# Tuning a minibinder against MraZ

The target is the transcriptional regulator MraZ from Bordetella bronchiseptica. The site spans strands, loops and a helix near the start of its chain, together with a loop and strand further along.

Target sequence: MFQGSSALTLDAKGRISIPTRHRDALMDRAEGRLTLTRHPDGCLLVYPRPEWEEKRAQIAAFPMSARALQRLLLGNAQDVDIDGSGRVLIAPELRNASGMTRDVMLLGMGAHFELWDAASLARREAEDLAQGMPDVLNQFSF

Starting binder, 84 residues: GLRAAYERYRRVLAQAEREPSDAIDNELGLARSALNDAIEARAERAPGSEEARDARRALRRINRNKDFPRSYREMLDLGRRLLQ

Predicted structure:
């Protein structure tokens, strides 16, 4: 399972370097094959391909009332491989859609990652912390 | 240029081998990209030469190799050879 955050920088061609601590799992589970797509919060989702294939089946079964979310997730999905340098190309349209220019954050989210423009993530976290306590905190203790 | 990109890559790769971290992994990716670009730029100054074709062929092979430690070493070796 993936956890923690990594501060990364897009290179001139729009690639990020996958942290070494994640590479063994990504090579073992997915042979370095990933799928990227948009998230409604404005970041990108980064899935190992086998996990995406399971998620894709669930998304394809969405009811008509969730068609807009289905379109966002499936319509923007792009397959990409980790290259021999450990880097992944983030296509220009995905960078534009998520506001990424240079500084990004890769967040481990269990079986997948979120990839955020760093400034956008900082703003979202500030907004989230200013919100009221989520219901799950009634059941969770630190 | 090529020498500056090579020297940066060499230094950062050595550091990554000694003390891996997310920060050094990120810097290594940037340094490798810069070295790759410098090699391509040198090849463009003499397009059609055997040296340019050989360098580009080496880059393609190295960048497809998912044995990451070997790939990093091969990129270092290529940069060194081109500076000699």
């Amino acid at each position: 399972m993936f956890q923690g955050s990594s501060a990364l920088t897009l290179d001139a061609k729009g690639r990020i370097s996958i942290p070494t601590r994640h590479r063994d799992a990504l090579m073992d589970r997915a042979e370095g094959r990933l799928t990227l797509t948009r998230h409604p919060d404005g970041c990108l989702l980064v899935y190992p391909r086998p996990e995406w294939e399971e998620k894709r089946a669930q998304i394809a079964a969405f009811p008509m009332s969730a068609r807009a979310l289905q379109r966002l997730l499936l319509g923007n999905a792009q397959d990409v491989d980790i290259d021999g340098s450990g880097r992944v190309l983030i296509a220009p349209e995905l960078r534009n859609a998520s506001g990424m220019t240079r500084d990004v954050m890769l967040l481990g989210m269990g079986a997948h990652f979120e990839l955020w423009d760093a400034a956008s993530l900082a703003r979202r976290e500030a907004e989230d912390l200013a919100q009221g306590m989520p219901d799950v905190l009634n059941q969770f203790s630190f | 240029g090529l020498r500056a990109a090579y020297e940066r890559y060499r230094r950062v790769l050595a550091q990554a081998e000694r003390e891996p971290s997310d920060a050094i992994d990120n810097e290594l990716g940037l340094a490798r990209s810069a070295l790759n670009d410098a090699i391509e730029a040198r090849a463009e100054r003499a397009p059609g030469s055997e040296e340019a074709r050989d360098a580009r062929r080496a880059l393609r092979r190295i960048n497809r190799n998912k044995d990451f430690p070997r790939s990093y070493r091969e990129m270092l070796d290529l940069g060194r050879r081109l500076l000699q």

The binder's second helix runs past target T9, D11 and T20, while its third and fourth helices meet the loop around target G84. Each mutant is compared with its parent, the best design so far. All structures here are modeled, so read every effect on binding as a prediction, not a measurement.

## 1. D to E at position 25, S to A at position 71

Changing D to E at position 25 and S to A at position 71 yields a predicted looser binder. In the second helix, binder D25 rests against target P19 and T20 and hydrogen-bonds to T20's side chain and backbone. The longer glutamate loses the backbone bond and the P19 contact, and nearby binder D22 loses its bond to target S6 and its packing against target R21.

In the fourth helix, alanine lacks the hydroxyl that links binder S71 to the backbone of target G84. Either mutation could be responsible, and neither is kept.

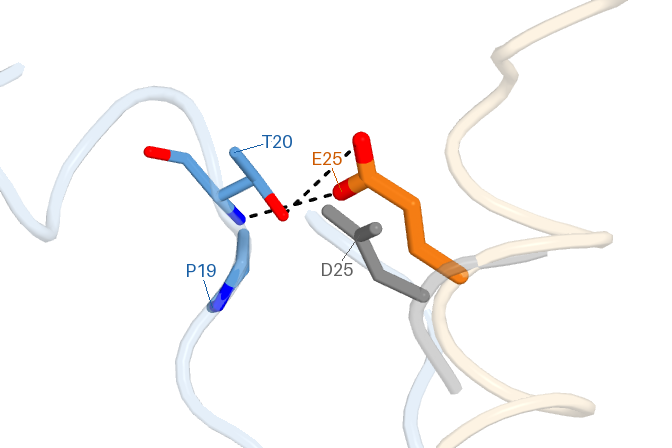
D to E at position 25 beside target P19 and T20, with the old side chain gray, the new one orange and target residues blue. Throughout, dashed lines are the polar contacts of just the one model drawn; the description keeps to bonds found in a majority of the models.

## 2. S to R at position 71

Predicted binding after S to R at position 71 is far worse than the parent's. The mutant cannot be placed reliably on the target, so its contacts are unknown. A long, charged arginine probably fits poorly where the small serine reaches target G84's backbone. Serine stays.

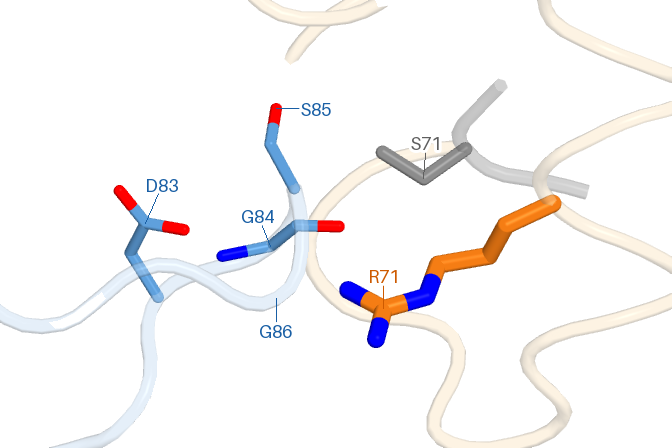
S to R at position 71, with target D83 through G86.

## 3. D to A at position 25

For D to A at position 25, the predicted effect on binding is unfavorable. Alanine only grazes target S17 and T20, and the hydrogen bonds to T20 disappear. Binder D22 again loses contacts with target S6 and R21, and binder F68 slips off target I82. The aspartate, which is retained, may help seat the wider interface.

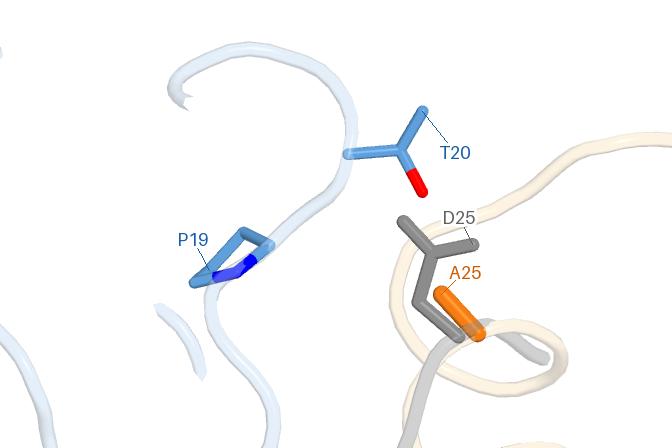
D to A at position 25, near target P19 and T20.

## 4. D to M at position 25

Predicted affinity with D to M at position 25 drops sharply, and no dependable bound arrangement emerges. Methionine cannot reproduce the carboxylate's bonds to target T20, and its extra bulk may explain why it fares worse than alanine. The parent stands.

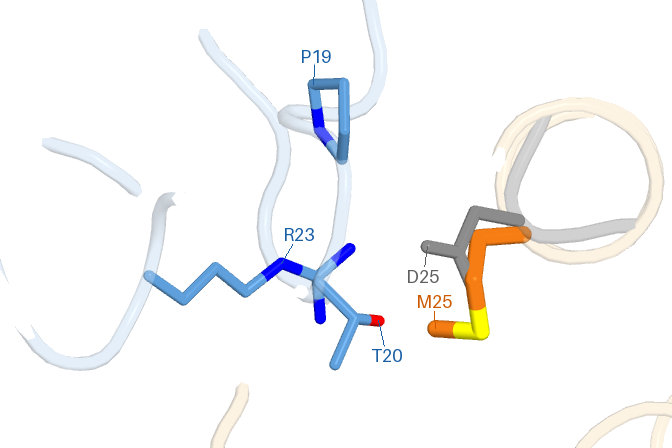
D to M at position 25, overlaid on the parent's pose by target P19, T20 and R23.

## 5. R to K at position 32, F to S at position 68

Next come R to K at position 32 and F to S at position 68, and computed affinity is greatly worsened. In the parent, binder R32 in the second helix lies against target S85, close to the like-charged target R87. Binder F68 in the fourth helix nestles among target R23, M27, I82, G84 and G86.

The mutant has no trustworthy placement and is dropped. Lysine preserves the charge while serine removes a large nonpolar surface, so I suspect position 68, though this pair cannot prove it.

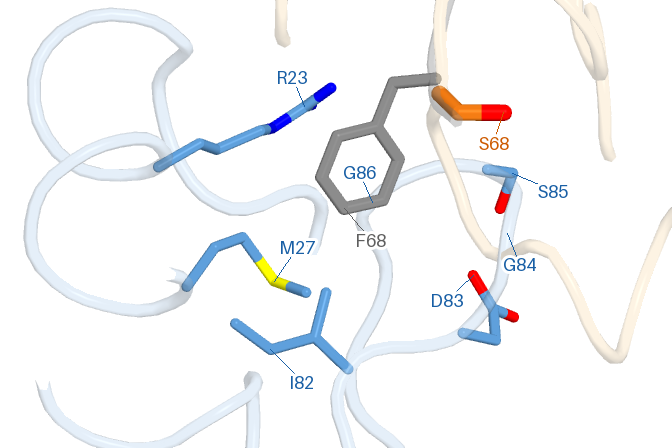
F to S at position 68, overlaid on the parent's pose by target R23, M27 and I82 through G86.

## 6. N to H at position 26, K to R at position 66

The mutant with N to H at position 26 and K to R at position 66 is predicted to underperform the parent badly. Binder N26 in the second helix touches target L8 and hydrogen-bonds to the backbone and side chain of target T9. Binder K66, in a loop, contacts target M27 and bonds to target E31's backbone.

Both replacements alter size and hydrogen-bond geometry, but without a reliable complex the cause stays open. Neither carries forward.

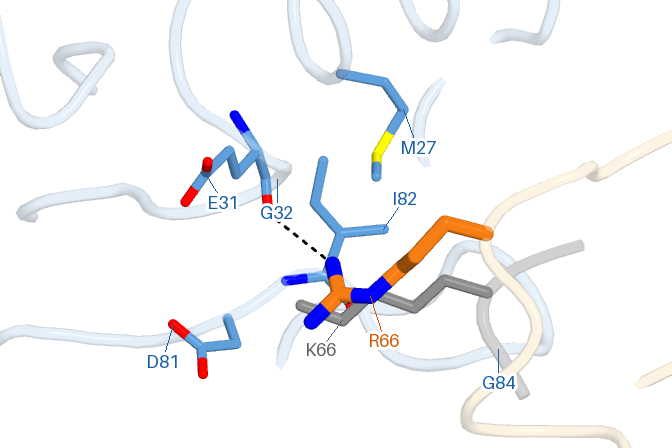
K to R at position 66, with target residues including M27, E31 and I82.

## 7. F to N at position 68

On its own, F to N at position 68 yields a much looser binder in the prediction, with no convincing docking arrangement. A small polar amide is presumably a poor substitute for the ring beside target M27 and I82. Phenylalanine stays, and my suspicion about mutant 5 gains support.

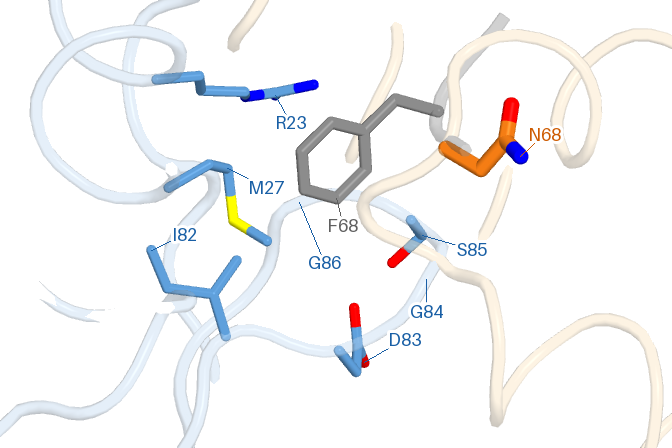
F to N at position 68, superimposed on the parent's pose by target R23, M27 and I82 through G86.

## 8. F to I at position 68

Modeled binding after F to I at position 68 is about on par with the parent's. Isoleucine still meets target R23, M27, G84 and G86 but misses I82, and binder Y72 loses its bond to target R23. This patch appears to need hydrophobic bulk more than an aromatic ring. With no clear gain, the parent remains.

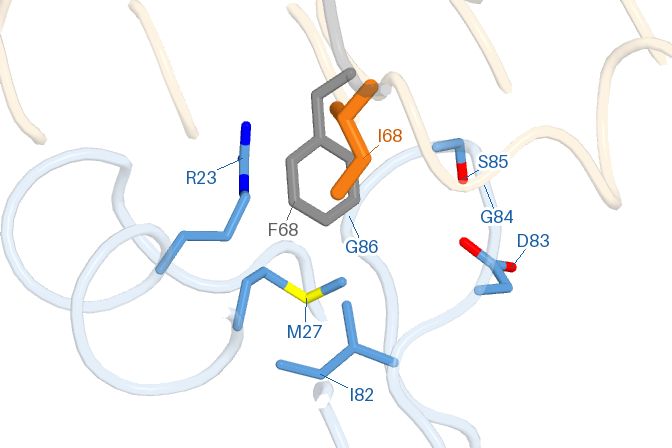
F to I at position 68 among target R23, M27 and I82 through G86.

## 9. N to M at position 26, Y to H at position 72

For N to M at position 26 with Y to H at position 72, the binding prediction is strongly unfavorable. The complex is too uncertain to read contacts from. Methionine lacks the amide that bonds to target T9. Histidine is shorter than binder Y72, which reaches from the fourth helix to lie against target S85 and bond to its backbone and to target R23. Either loss might matter, and both mutations are discarded.

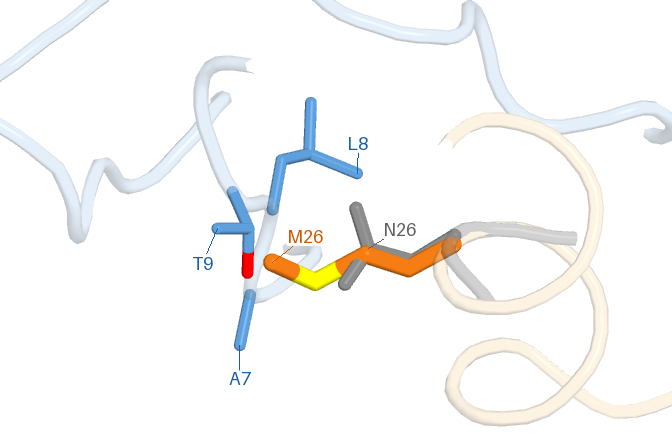
N to M at position 26, overlaid on the parent's pose by target A7, L8 and T9.

## 10. S to Y at position 33

Predicted affinity with S to Y at position 33 goes down. In the second helix, binder S33 hydrogen-bonds to target D11, R15 and R87. Tyrosine instead bonds to target D83 and leans against target R15, D83, S85 and R87.

New backbone bonds form elsewhere, but binder N26 loses its bond to target T9's backbone and binder L30 leaves T9. The large ring seems to shift the binder into a less favorable position, so serine stays.

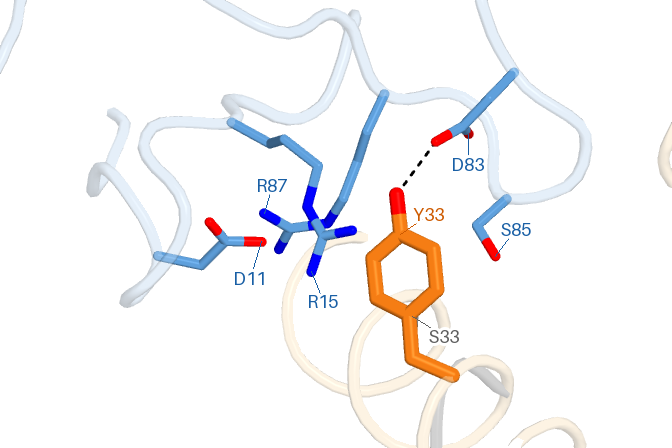
S to Y at position 33, with the parent laid onto the new pose by target D11, R15, D83, S85 and R87.

## 11. Y to F at position 72

With Y to F at position 72, computed affinity is improved. Removing the hydroxyl gives up the bonds to target R23 and the S85 backbone, but the ring still rests on S85. Binder K66 also gains a bond to target I82's backbone.

The contacts do not fully explain the gain. Perhaps the hydroxyl's bonds fail to repay the cost of taking it out of water. This mutant becomes the parent.

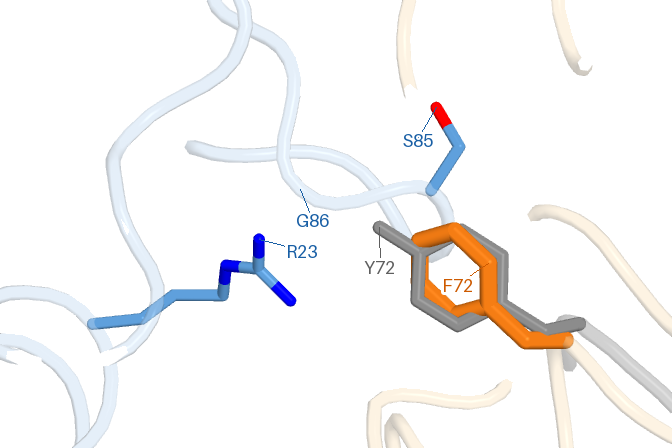
Y to F at position 72 beside target R23, S85 and G86.

## 12. N to L at position 26

The mutant with N to L at position 26 is expected to bind far more weakly than the parent, and its placement is unresolved. Leucine resembles asparagine in shape, but its side chain cannot hydrogen-bond. That points to the bonds with target T9 as the likely reason to keep asparagine.

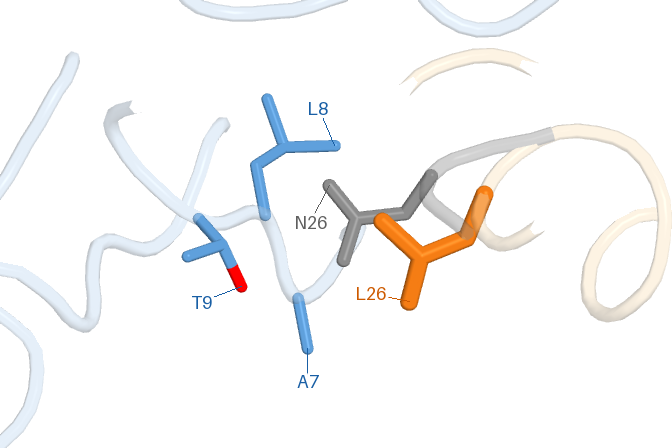
N to L at position 26 beside target A7, L8 and T9.

## 13. N to E at position 36

Changing N to E at position 36 yields a predicted much tighter binder. Binder N36, in the second helix, has no consistent target contact. Glutamate adds reach and negative charge, forming salt bridges with target R15 and R87. Binder N63 in the third helix also gains a bond to target R87.

Giving these neighboring arginines a countercharge plausibly accounts for the gain. The new parent carries both E36 and F72.

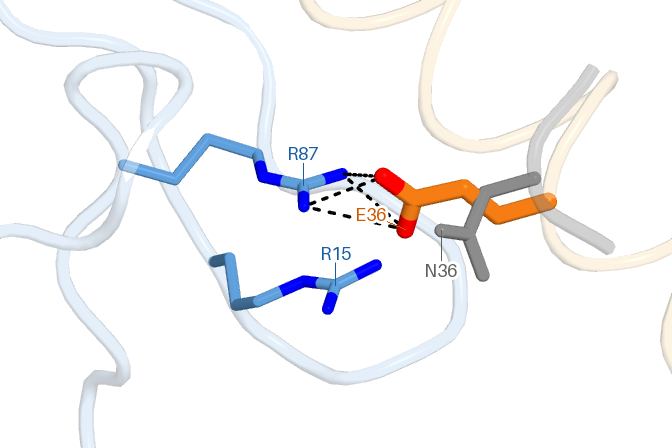
N to E at position 36, with target R15 and R87.

## 14. D to E at position 25

Predicted binding after D to E at position 25, now made alone, is worse than the parent's. This time glutamate keeps the side-chain and backbone bonds to target T20, but loses the close packing against P19 and T20. Binder D22 also loses contacts with target S6, P19 and R21. Since the charge is unchanged, the extra length probably nudges this end of the helix away. Aspartate stays.

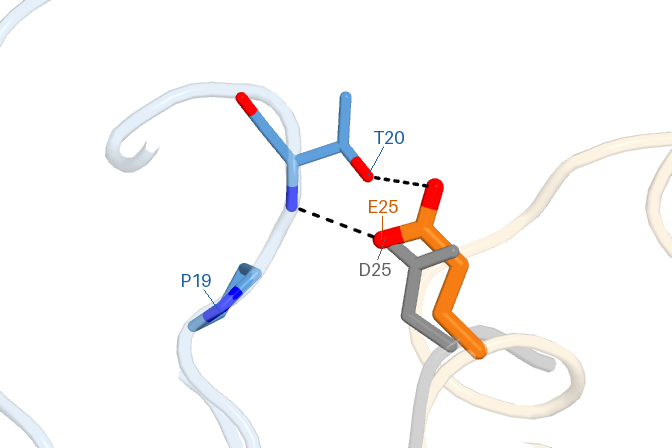
D to E at position 25 next to target P19 and T20.

## 15. R to F at position 32, P to A at position 69

For R to F at position 32 with P to A at position 69, the predicted effect on binding is favorable. Phenylalanine keeps the contact with target S85 and lies against target R87, where arginine had placed a like charge. Binder position 69, in the fourth helix, makes no lasting target contact with either residue.

The gain comes despite lost contacts between binder D22, S33 and K66 and target P19, R15 and M27, respectively. Relief of repulsion is a reasonable explanation, but alanine could also affect its helix. Both mutations carry forward.

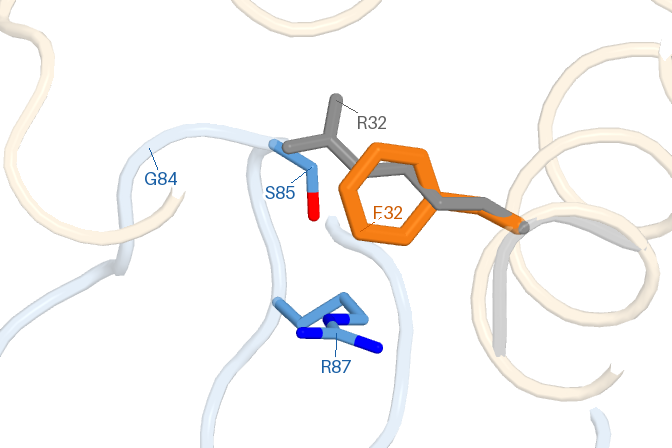
R to F at position 32 near target G84, S85 and R87.

## 16. D to T at position 22, N to W at position 26

Predicted affinity with D to T at position 22 and N to W at position 26 falls steeply. Binder D22, in the second helix, bonds to target S6 and forms a salt bridge with target R21, whereas neutral threonine manages only a hydrogen bond to R21. Tryptophan covers target L8 and T9 and still bonds to T9, but no longer to its backbone. Both changes may contribute, and neither is kept.

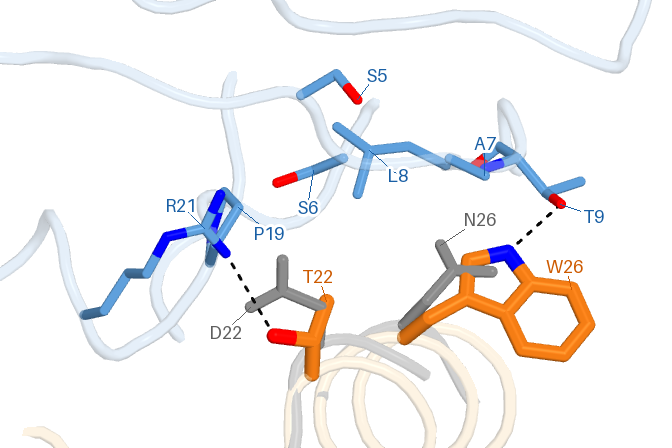
N to W at position 26 and D to T at position 22, with target S5 through T9, P19 and R21.

## What MraZ wants from a binder

The best design is mutant 15, predicted to bind far better than the start. It carries R to F at position 32, N to E at position 36, P to A at position 69 and Y to F at position 72.

Final sequence: GLRAAYERYRRVLAQAEREPSDAIDNELGLAFSALEDAIEARAERAPGSEEARDARRALRRINRNKDFARSFREMLDLGRRLLQ

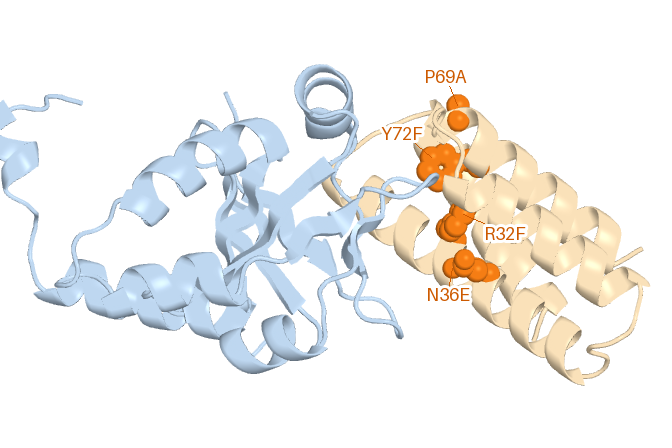
The final complex, with the target pale blue, the binder pale orange and side chains that differ from the start as orange spheres.

The predictions favor a second helix that presents acids to the target's basic residues. Binder E36 against target R15 and R87 is the best-supported case. In the final model, binder D22 also pairs with target R21, and binder D37 and E40 with target K13. Short polar side chains suit the close hydrogen bonds: binder D25 to target T20, N26 to target T9, S33 to target D11 and R87, and S71 to target G84.

Around the target's G84 loop, the models prefer hydrophobic side chains: phenylalanine or isoleucine at binder position 68, phenylalanine at 72, and probably phenylalanine at 32, which is tested only alongside A69. They argue against small polar residues at 68, bulky ones at 33 or 71, loss of the amide at 26, and lengthening or removing the acid at 25.